Client: What is the target?

Consultant: It is a [ribosomal protein bS18]-alanine N-acetyltransferase from Actinomycetota, possibly just one domain of it. Structures and binding outcomes alike come from computer models of the target with its binder, rather than from measurement.

Client: The target sequence is: MPVTSATIRSMQWSDVESVVALEQQLFPVDAWSPEAFWAELALVPQTRCYIVAVDSHEQIVGYAGLFNAGSDADIQTVAVAPDAQGRGIGRLLLRSLLDTARSRGSSRVFLEVRSDNASAMAMYLAHGFEQLNVRRDYYAPGVDAVVMRLMVGHE

My starting antibody Fv is: VH: QVQLVQSGAEVKKPGASVKVSCKASGYTFTGFNMHWVRQAPGQGLEWMGYISTEGGTAEYNQKFKDRVTMTRDTSTSTVYMELSSLRSEDTAVYYCARVAPFGPGFAYWGQGTLVTVSS VL: DVVMTQSPLSLPVTLGQPASISCRSSQSFVNDDGAIFLHWFQQRPGQSPRRLIYKLFVLDSGVPDRFSGSGSGTDFTLKISRVEAEDVGVYYCSQGLQKPITFGGGTKVEIK

Computed backbone of the complex, before any changes:
């Protein structure tokens, strides 16, 4: 069981440059722009929650985002820097978003994941997400969008 | 920044063909399929089909299957939609549109190309 | 094909008042939770369509929180809590679960 040395905190506007650098590394085809992240942060905390994972050197090693409205929430992204993967950071980010969704009154949490992302699929299944639908060839031939949902119990 | 820039307006006679271009910039062209949607004057939106920009294969709405051809040129990052055997009811604004990496639906739209079919 | 039916076709609204737009699908292939392939587009006069809401309820970036989407089964709703002058235009629902992708006929929102 890996021992994570990362801590979770709210994403701030000053983090956006570092987050975009990771976004471009992880999603080179169509990374979000700095302007897109700023627009999301402007809606925190009303309908958004954006967080970063920072290591012991205060380097950003992951980030994640949530949209929420009423009893429904959607995970916008969960991302971990390539050299920090395999250390449980993705689970830490996911659990923090789920705690936030629960505390804001969400009863259902949705996400989309690439069908070729076995690691993310396994993590979501392990957290109780169920597959709802598949959009065939959405990302590329043979690469589907898998829609998943978690039912959140009351506390 | 994603941009989709389409060719200019066209006037055609019934029975002719039209070929509309859509040049993409601000992203890796082959990473996303390109869709075409049209809008007749004063009417709603109608999906025509899409082309795989990587492979060049296309899937068409059955309504247009026999008259539409979509192609792409990866060297110029451009998609083309050709509609043949034009009729007056094909008068419309034709849009190219792209999906987003996070979230379905058409996040990016071209400016539209008016095609007028009149005798 | 899945037919998307919007009502009303025309919606005159006083500035600052709420607006509600209905969209109904002809098929219930979407279970209570499968409606997330339901999207809303806004088309301002003379402009291309703009994605407004995707996956039933998720606001696109830069869309103000006076917009909301909801629904289940075959019945879906777009609400504007307080209409502003910039909200004038035609609103379309769309389903993207089954091909062909289909749109509602549109609802024209205008200030009276």
């Amino acid at each position: 069981m890996p021992v994570t040395s990362a801590t979770i905190r709210s994403m701030q506007w000053s983090d956006v440059e570092s987050v975009v650098a990771l976004e471009q590394q992880l999603f080179p085809v169509d990374a979000w722009s700095p302007e897109a992240f700023w627009a999301e942060l402007a809606l925190v905390p009303q309908t958004r929650c954006y967080i970063v994972a920072v290591d012991s050197h205060e380097q950003i090693v992951g980030y994640a985002g949530l949209f929420n409205a009423g009893s429904d929430a959607d995970i916008q992204t969960v991302a971990v820097a390539p050299d920090a993967q395999g250390r449980g950071i993705g689970r830490l980010l996911l659990r923090s978003l789920l705690d936030t969704a629960r505390s804001r009154g969400s009863s259902r949490v949705f996400l989309e994941v690439r069908s070729d992302n076995a690691s993310a699929m396994a993590m979501y299944l392990a957290h109780g997400f169920e597959q709802l639908n598949v959009r065939r060839d959405y990302y590329a031939p043979g690469v589907d969008a898998v829609v998943m949902r978690l039912m959140v119990g009351h506390e | 920044q994603v941009q989709l820039v389409q060719s200019g307006a066209e006037v055609k006679k019934p029975g002719a063909s039209v070929k509309v271009s859509c040049k993409a910039s601000g992203y890796t062209f082959t990473g996303f399929n390109m869709h075409w949607v049209r809008q007749a004057p004063g009417q709603g939106l109608e999906w025509m089909g899409y082309i795989s920009t990587e492979g060049g294969t296309a899937e068409y709405n059955q309504k247009f299957k026999d008259r539409v051809t979509m192609t792409r040129d990866t060297s110029t990052s451009t998609v083309y939609m050709e509609l043949s055997s034009l009729r007056s009811e094909d008068t419309a604004v034709y849009y190219c549109a792209r999906v987003a990496p996070f979230g379905p639906g058409f996040a990016y739209w071209g400016q539209g190309t008016l095609v007028t079919v009149s005798s | 094909d899945v037919v998307m039916t919007q009502s009303p076709l025309s919606l005159p609204v006083t500035l600052g008042q709420p607006a509600s737009i209905s969209c109904r699908s002809s098929q219930s292939f979407v279970n209570d939770d499968g409606a997330i392939f339901l999207h809303w587009f806004q088309q301002r006069p003379g402009q291309s369509p703009r994605r407004l809401i995707y996956k039933l309820f998720v606001l696109d970036s830069g869309v103000p929180d006076r917009f909301s989407g909801s629904g289940s089964g075959t019945d879906f709703t777009l609400k504007i809590s307080r209409v502003e002058a910039e909200d004038v235009g035609v609103y379309y629902c769309s389903q993207g679960l089954q091909k062909p992708i289909t749109f509602g006929g549109g609802t024209k929102v205008e200030i009276k």

Where does it sit?

Consultant: Numbering runs sequentially along each chain, with H: for heavy, L: for light and no prefix for the target. In the model, the heavy chain meets loops around D30 and Y138. The light chain covers strands bearing F67, D74, F110 and R135, and reaches E40 on a helix.

Client: What does H:R98F do, in CDR-H3?

Consultant: Predicted binding is reduced. H:R98 forms a salt bridge with D30, which phenylalanine cannot do, and the variant has no reliable placement. That charge pair probably helps anchor the loop.

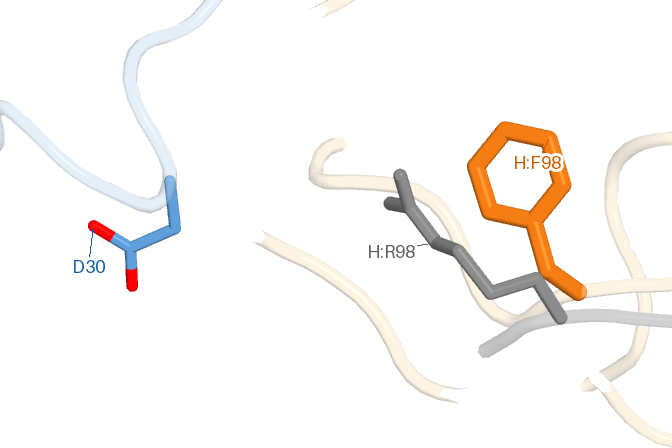
H:R98F beside target D30, with the old side chain gray, the new one orange and target residues blue. In every panel, a dashed line is a polar contact in that particular model; the description keeps to bonds found in a majority of the models.

Client: How about H:Y108F with L:S61A?

Consultant: The pair ranks worse. Each substitution removes a hydroxyl: that of L:S61 hydrogen-bonds to E40, while H:Y108 has no lasting target contact. Losing the E40 bond is a plausible cause, but the modeled complex is uncertain and neither change is tested alone.

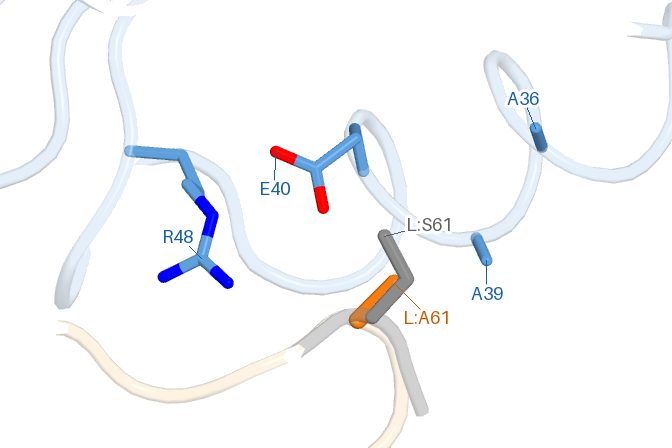
L:S61A with target A36, A39, E40 and R48.

Client: And H:G103N with L:G34P?

Consultant: This variant is less likely to bind, by the model. The H:G103 backbone hydrogen-bonds to Y138, whereas L:G34 in CDR-L1 makes no consistent contact. Replacing glycines restricts the shapes a loop can take, which may matter, though no dependable structure emerges to show it.

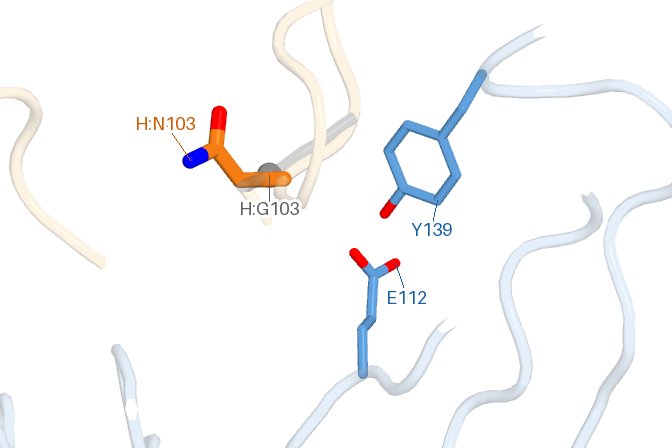
H:G103N with target E112 and Y139.

Client: What happens with L:F57Y and L:V58A in CDR-L2?

Consultant: They rank far worse. L:F57 lies against F67, D72, A73, D74 and F110, and L:V58 against F67 and D74. An added hydroxyl and a shortened neighbor could both spoil that fit; the model cannot settle on a position for the variant.

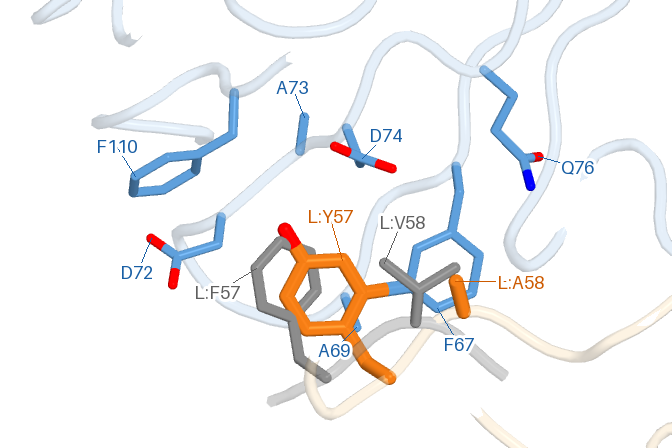
L:F57Y and L:V58A near target F67, D74 and F110.

Client: Suppose the step is H:N33S with L:V58P?

Consultant: Predicted binding is sharply reduced. H:N33 in CDR-H1 only grazes D137, so suspicion falls on proline, which may distort CDR-L2 where valine meets F67 and D74. That remains an inference, with two changes and no trustworthy complex.

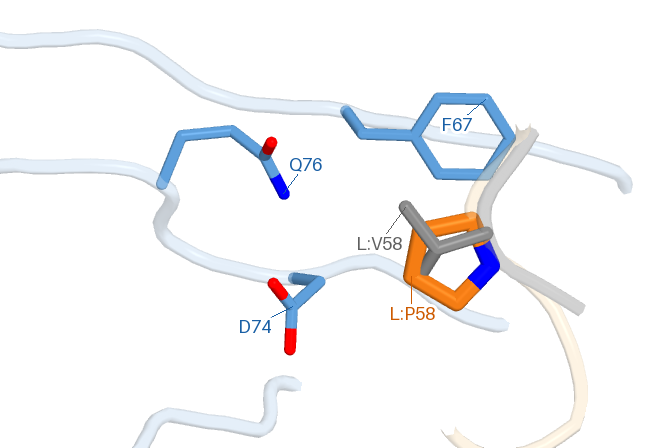
L:V58P laid onto the earlier design's pose, with target F67, D74 and Q76.

Client: What about L:F37V with L:F57P?

Consultant: By the model, this is far less likely to bind. Two aromatic rings disappear: L:F37 from N133, R135 and V147, and L:F57 from the patch around F67 and F110. The new arrangement is unresolved, but smaller residues presumably cover these strands poorly.

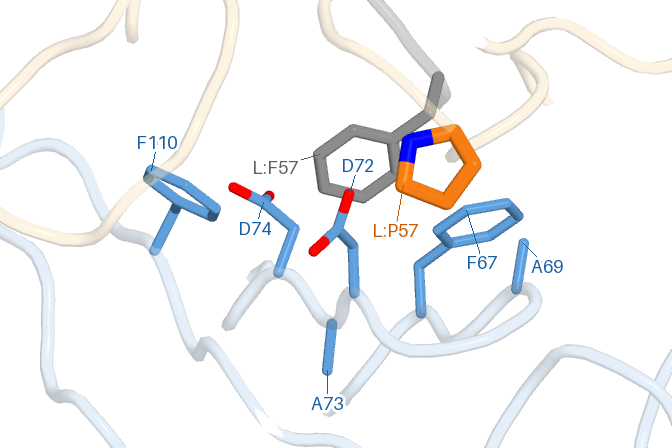
L:F57P laid onto the earlier design's pose, near target F67, D74 and F110.

Client: How do H:P101R and L:S61T fare?

Consultant: They rank far better, giving the best design so far. Proline at H:101 merely rests against D30. Arginine keeps that contact, forms a salt bridge with E23, lies against F27 and gains hydrogen bonds involving the backbone, with D30 and Y139. L:T61 retains the E40 hydrogen bond and adds contact with A36, while H:F102 now touches Q76. A long, positive side chain seems well suited to this acidic pocket, though the two substitutions share the credit.

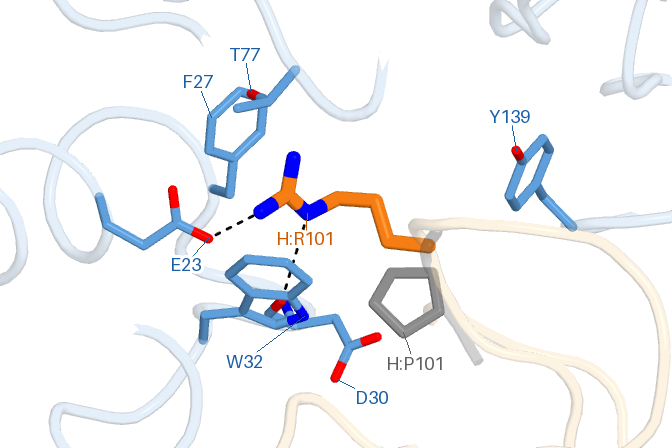
H:P101R near target E23, F27, D30 and Y139.

Client: On that design, what does H:F32L do?

Consultant: Predicted binding is improved, so the leucine is carried forward. Both residues sit against V29 and D30 from CDR-H1. The ring is evidently unnecessary, but the contacts do not explain the gain.

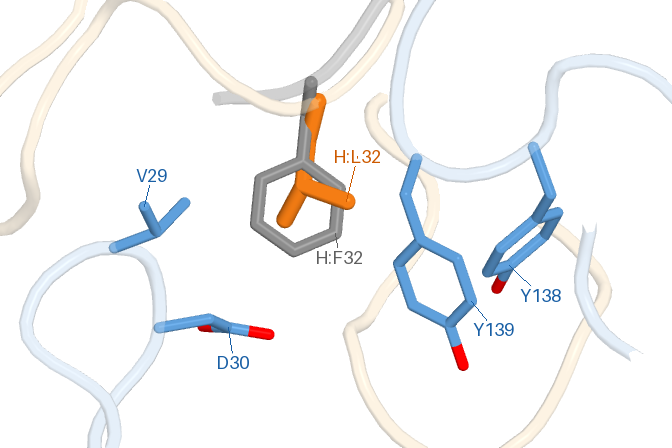
H:F32L near target V29 and D30.

Client: And H:R101S with H:F102L?

Consultant: That ranks worse than the best design so far. Serine keeps a backbone bond to D30 but loses E23 and F27. At H:102, leucine touches W32 and Q76 in place of Q76 and T77. The heavy chain gains contacts at Y138 and P141, while the light chain loses hydrogen bonds to R48 and E40. The missing salt bridge is a likely contributor.

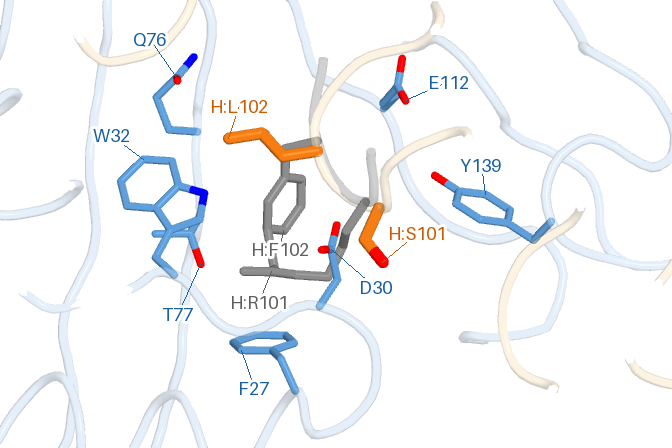
H:R101S and H:F102L near target F27, D30, W32 and Q76.

Client: What about H:R101F alone?

Consultant: It is far less likely to bind, by the model. The ring touches F27, D30, R114 and Y139, but the E23 salt bridge and a hydrogen bond to the D30 backbone vanish, and H:F102 shifts from Q76 toward F27. Bulk apparently cannot replace arginine's charge and hydrogen bonding.

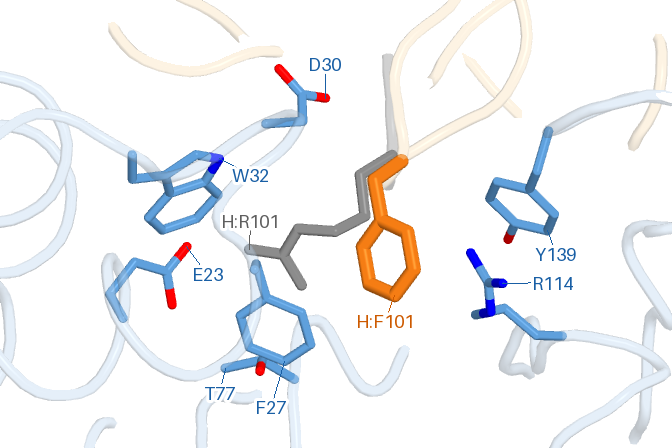
H:R101F near target E23, F27, D30 and R114.

Client: What comes of H:F102I with L:G96D?

Consultant: Predicted binding is improved, and both join the best design so far. Isoleucine trades T77 for W32 while keeping Q76. In CDR-L3, L:G96 has no stable contact by this stage, whereas aspartate forms a salt bridge with R135. H:N33 also gains a hydrogen bond to the Y138 backbone and H:S52 meets P141, although H:T28 loses a backbone bond to V29. Greasy contact and charge pairing could both help; their shares are unknown.

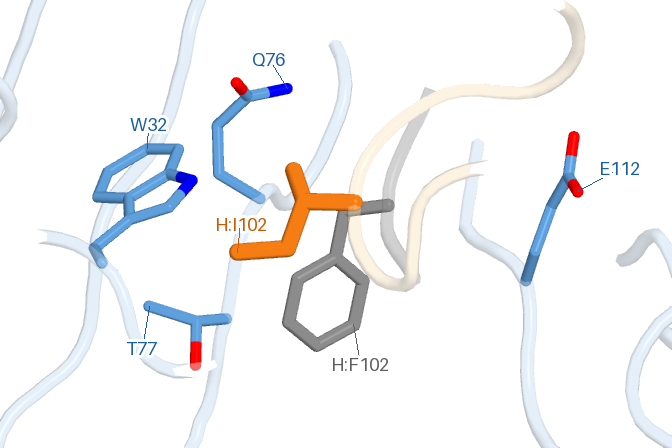
H:F102I near target W32, Q76 and T77.

Client: What if H:I102D follows?

Consultant: It ranks worse. Aspartate still touches W32 but loses Q76, and the return of the H:T28 bond to V29 does not compensate. Partly burying a charge beside tryptophan, with acidic target residues nearby, is probably costly.

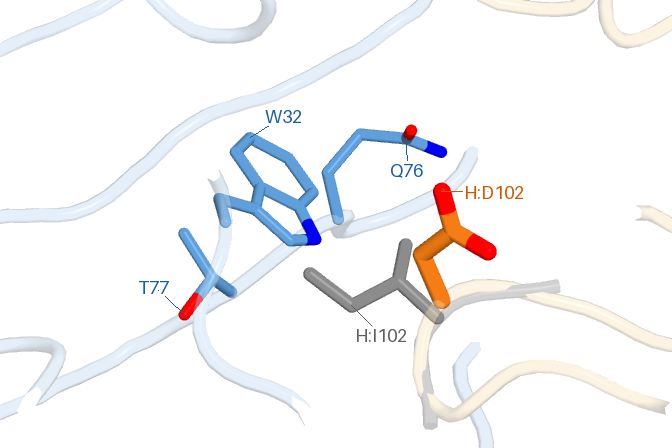
H:I102D with target W32, Q76 and T77.

Client: How about L:F57L with L:T61Q?

Consultant: Predicted binding is reduced. Leucine keeps only D72, giving up F67, A73, D74 and F110. Glutamine spreads over W32, A36, A39 and E40, yet loses the E40 hydrogen bond. Either loss might outweigh its wider reach.

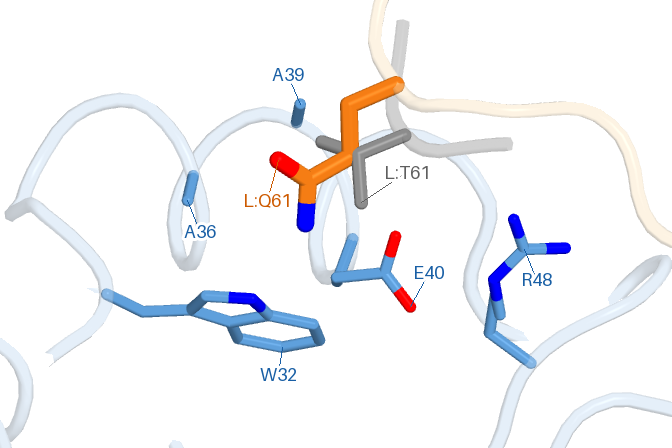
L:T61Q near target W32, A36, A39 and E40.

Client: And L:I36V, in CDR-L1?

Consultant: The model makes it less likely to bind. Valine preserves the F110 contact and the backbone bond to R135 but no longer reaches V147. Although L:F37 picks up V147, isoleucine's extra carbon seems to fill this hydrophobic spot better.

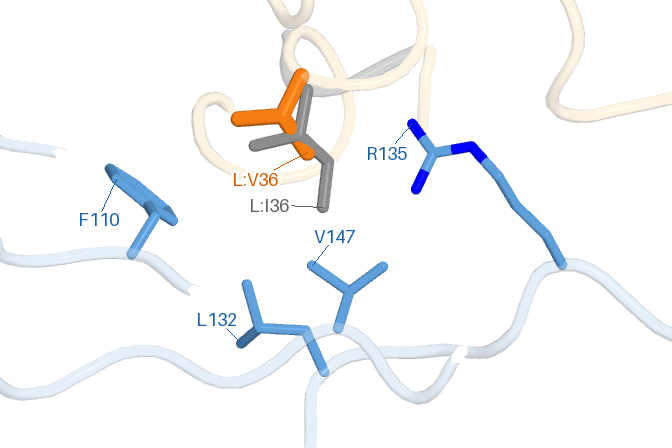
L:I36V with target F110, L132, R135 and V147.

Client: What does H:P104W do?

Consultant: It ranks worse. Tryptophan keeps proline's contact with R135 and adds Y138, but H:G103 loses its backbone bond to Y138 and L:T61 packs less against E40. The larger, less constrained residue may reshape CDR-H3.

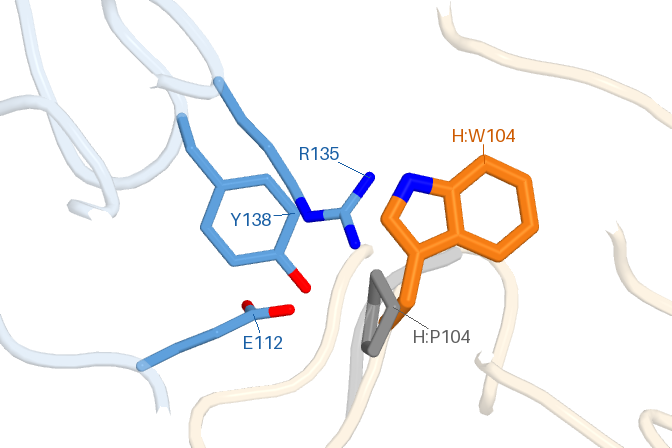
H:P104W with target E112, R135 and Y138.

Client: What about H:S52D, in CDR-H2?

Consultant: Predicted binding is essentially unchanged, so serine stays. Both residues touch P141, and the added charge finds no partner, which suggests a tolerant edge of the interface.

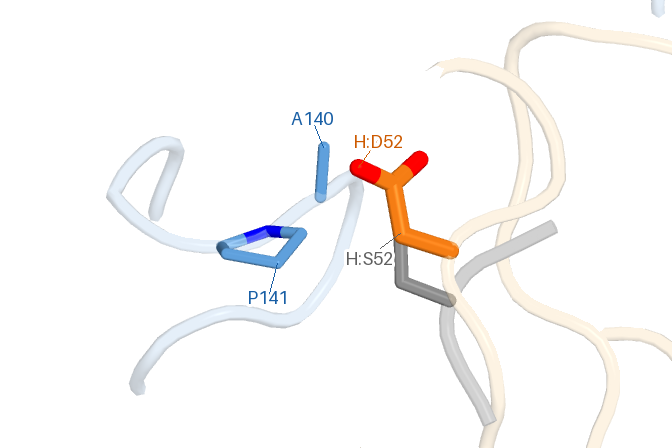
H:S52D with target A140 and P141.

Client: And H:N33D with H:G103R?

Consultant: Together they rank far worse. Arginine keeps the backbone bond to Y138 and adds W32 contact, an E40 salt bridge and a Q76 hydrogen bond. Aspartate, however, loses asparagine's bonds to the D137 and Y138 backbone and only brushes D137. The contacts of H:S52 with P141 and L:D33 with L132 also go, as does L:T61's packing against E40. Charge repulsion at D137 or crowding by arginine could be responsible.

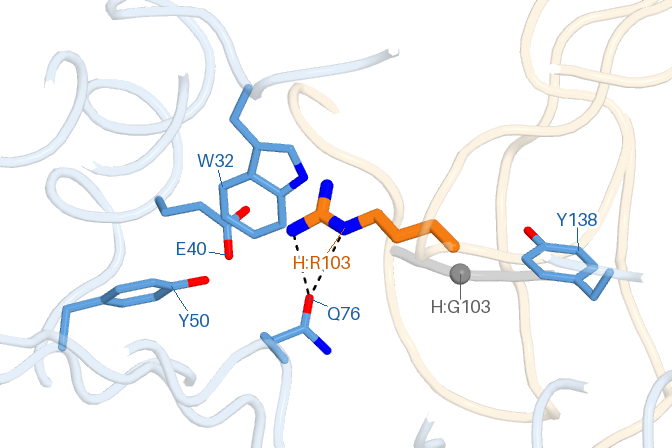
H:G103R near target W32, E40, Q76 and Y138.

Client: Which design comes out best overall?

Consultant: The one carrying H:F32L, H:P101R, H:F102I, L:S61T and L:G96D. It ranks far better than the start and has a confidently predicted interface.

Its sequence is: VH: QVQLVQSGAEVKKPGASVKVSCKASGYTFTGLNMHWVRQAPGQGLEWMGYISTEGGTAEYNQKFKDRVTMTRDTSTSTVYMELSSLRSEDTAVYYCARVARIGPGFAYWGQGTLVTVSS VL: DVVMTQSPLSLPVTLGQPASISCRSSQSFVNDDGAIFLHWFQQRPGQSPRRLIYKLFVLDTGVPDRFSGSGSGTDFTLKISRVEAEDVGVYYCSQDLQKPITFGGGTKVEIK

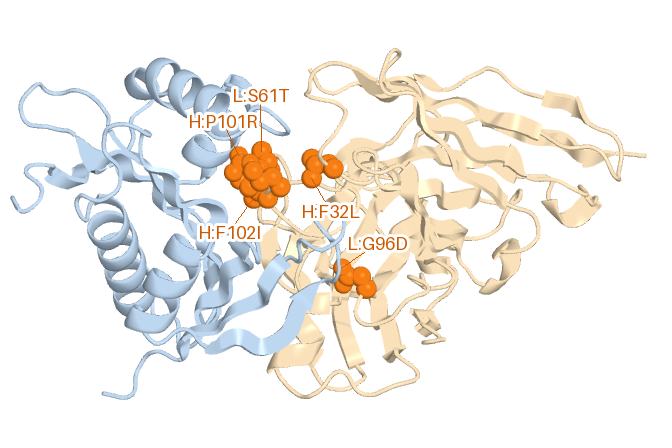
The final complex, with the target pale blue, the binder pale orange and side chains that differ from the start as orange spheres.

Client: So what does this target want from a binder?

Consultant: The predictions favor arginines at H:98 and H:101, paired with D30 and E23. Elsewhere the best design offers L:K55 to D74 and E112, and aspartates L:D33 and L:D96 to R149 and R135, though none of those three is tested alone.

They also favor fitted hydrophobic side chains: leucine at H:32 against V29, isoleucine at H:102 against W32 and isoleucine at L:36 between F110 and V147. With evidence only from paired substitutions, they support keeping L:F57 and L:V58 over F67, L:F37 by R135, a small hydroxyl residue at L:61 for E40, and H:N33 and H:G103 for their bonds to the Y138 loop. H:52 accepts serine or aspartate.

The modeled results argue against replacing either arginine with phenylalanine, putting an acid at H:102, shortening L:I36 or placing tryptophan at H:104. Prolines at L:57 or L:58 also look risky, as does gaining new contacts at the expense of established hydrogen bonds.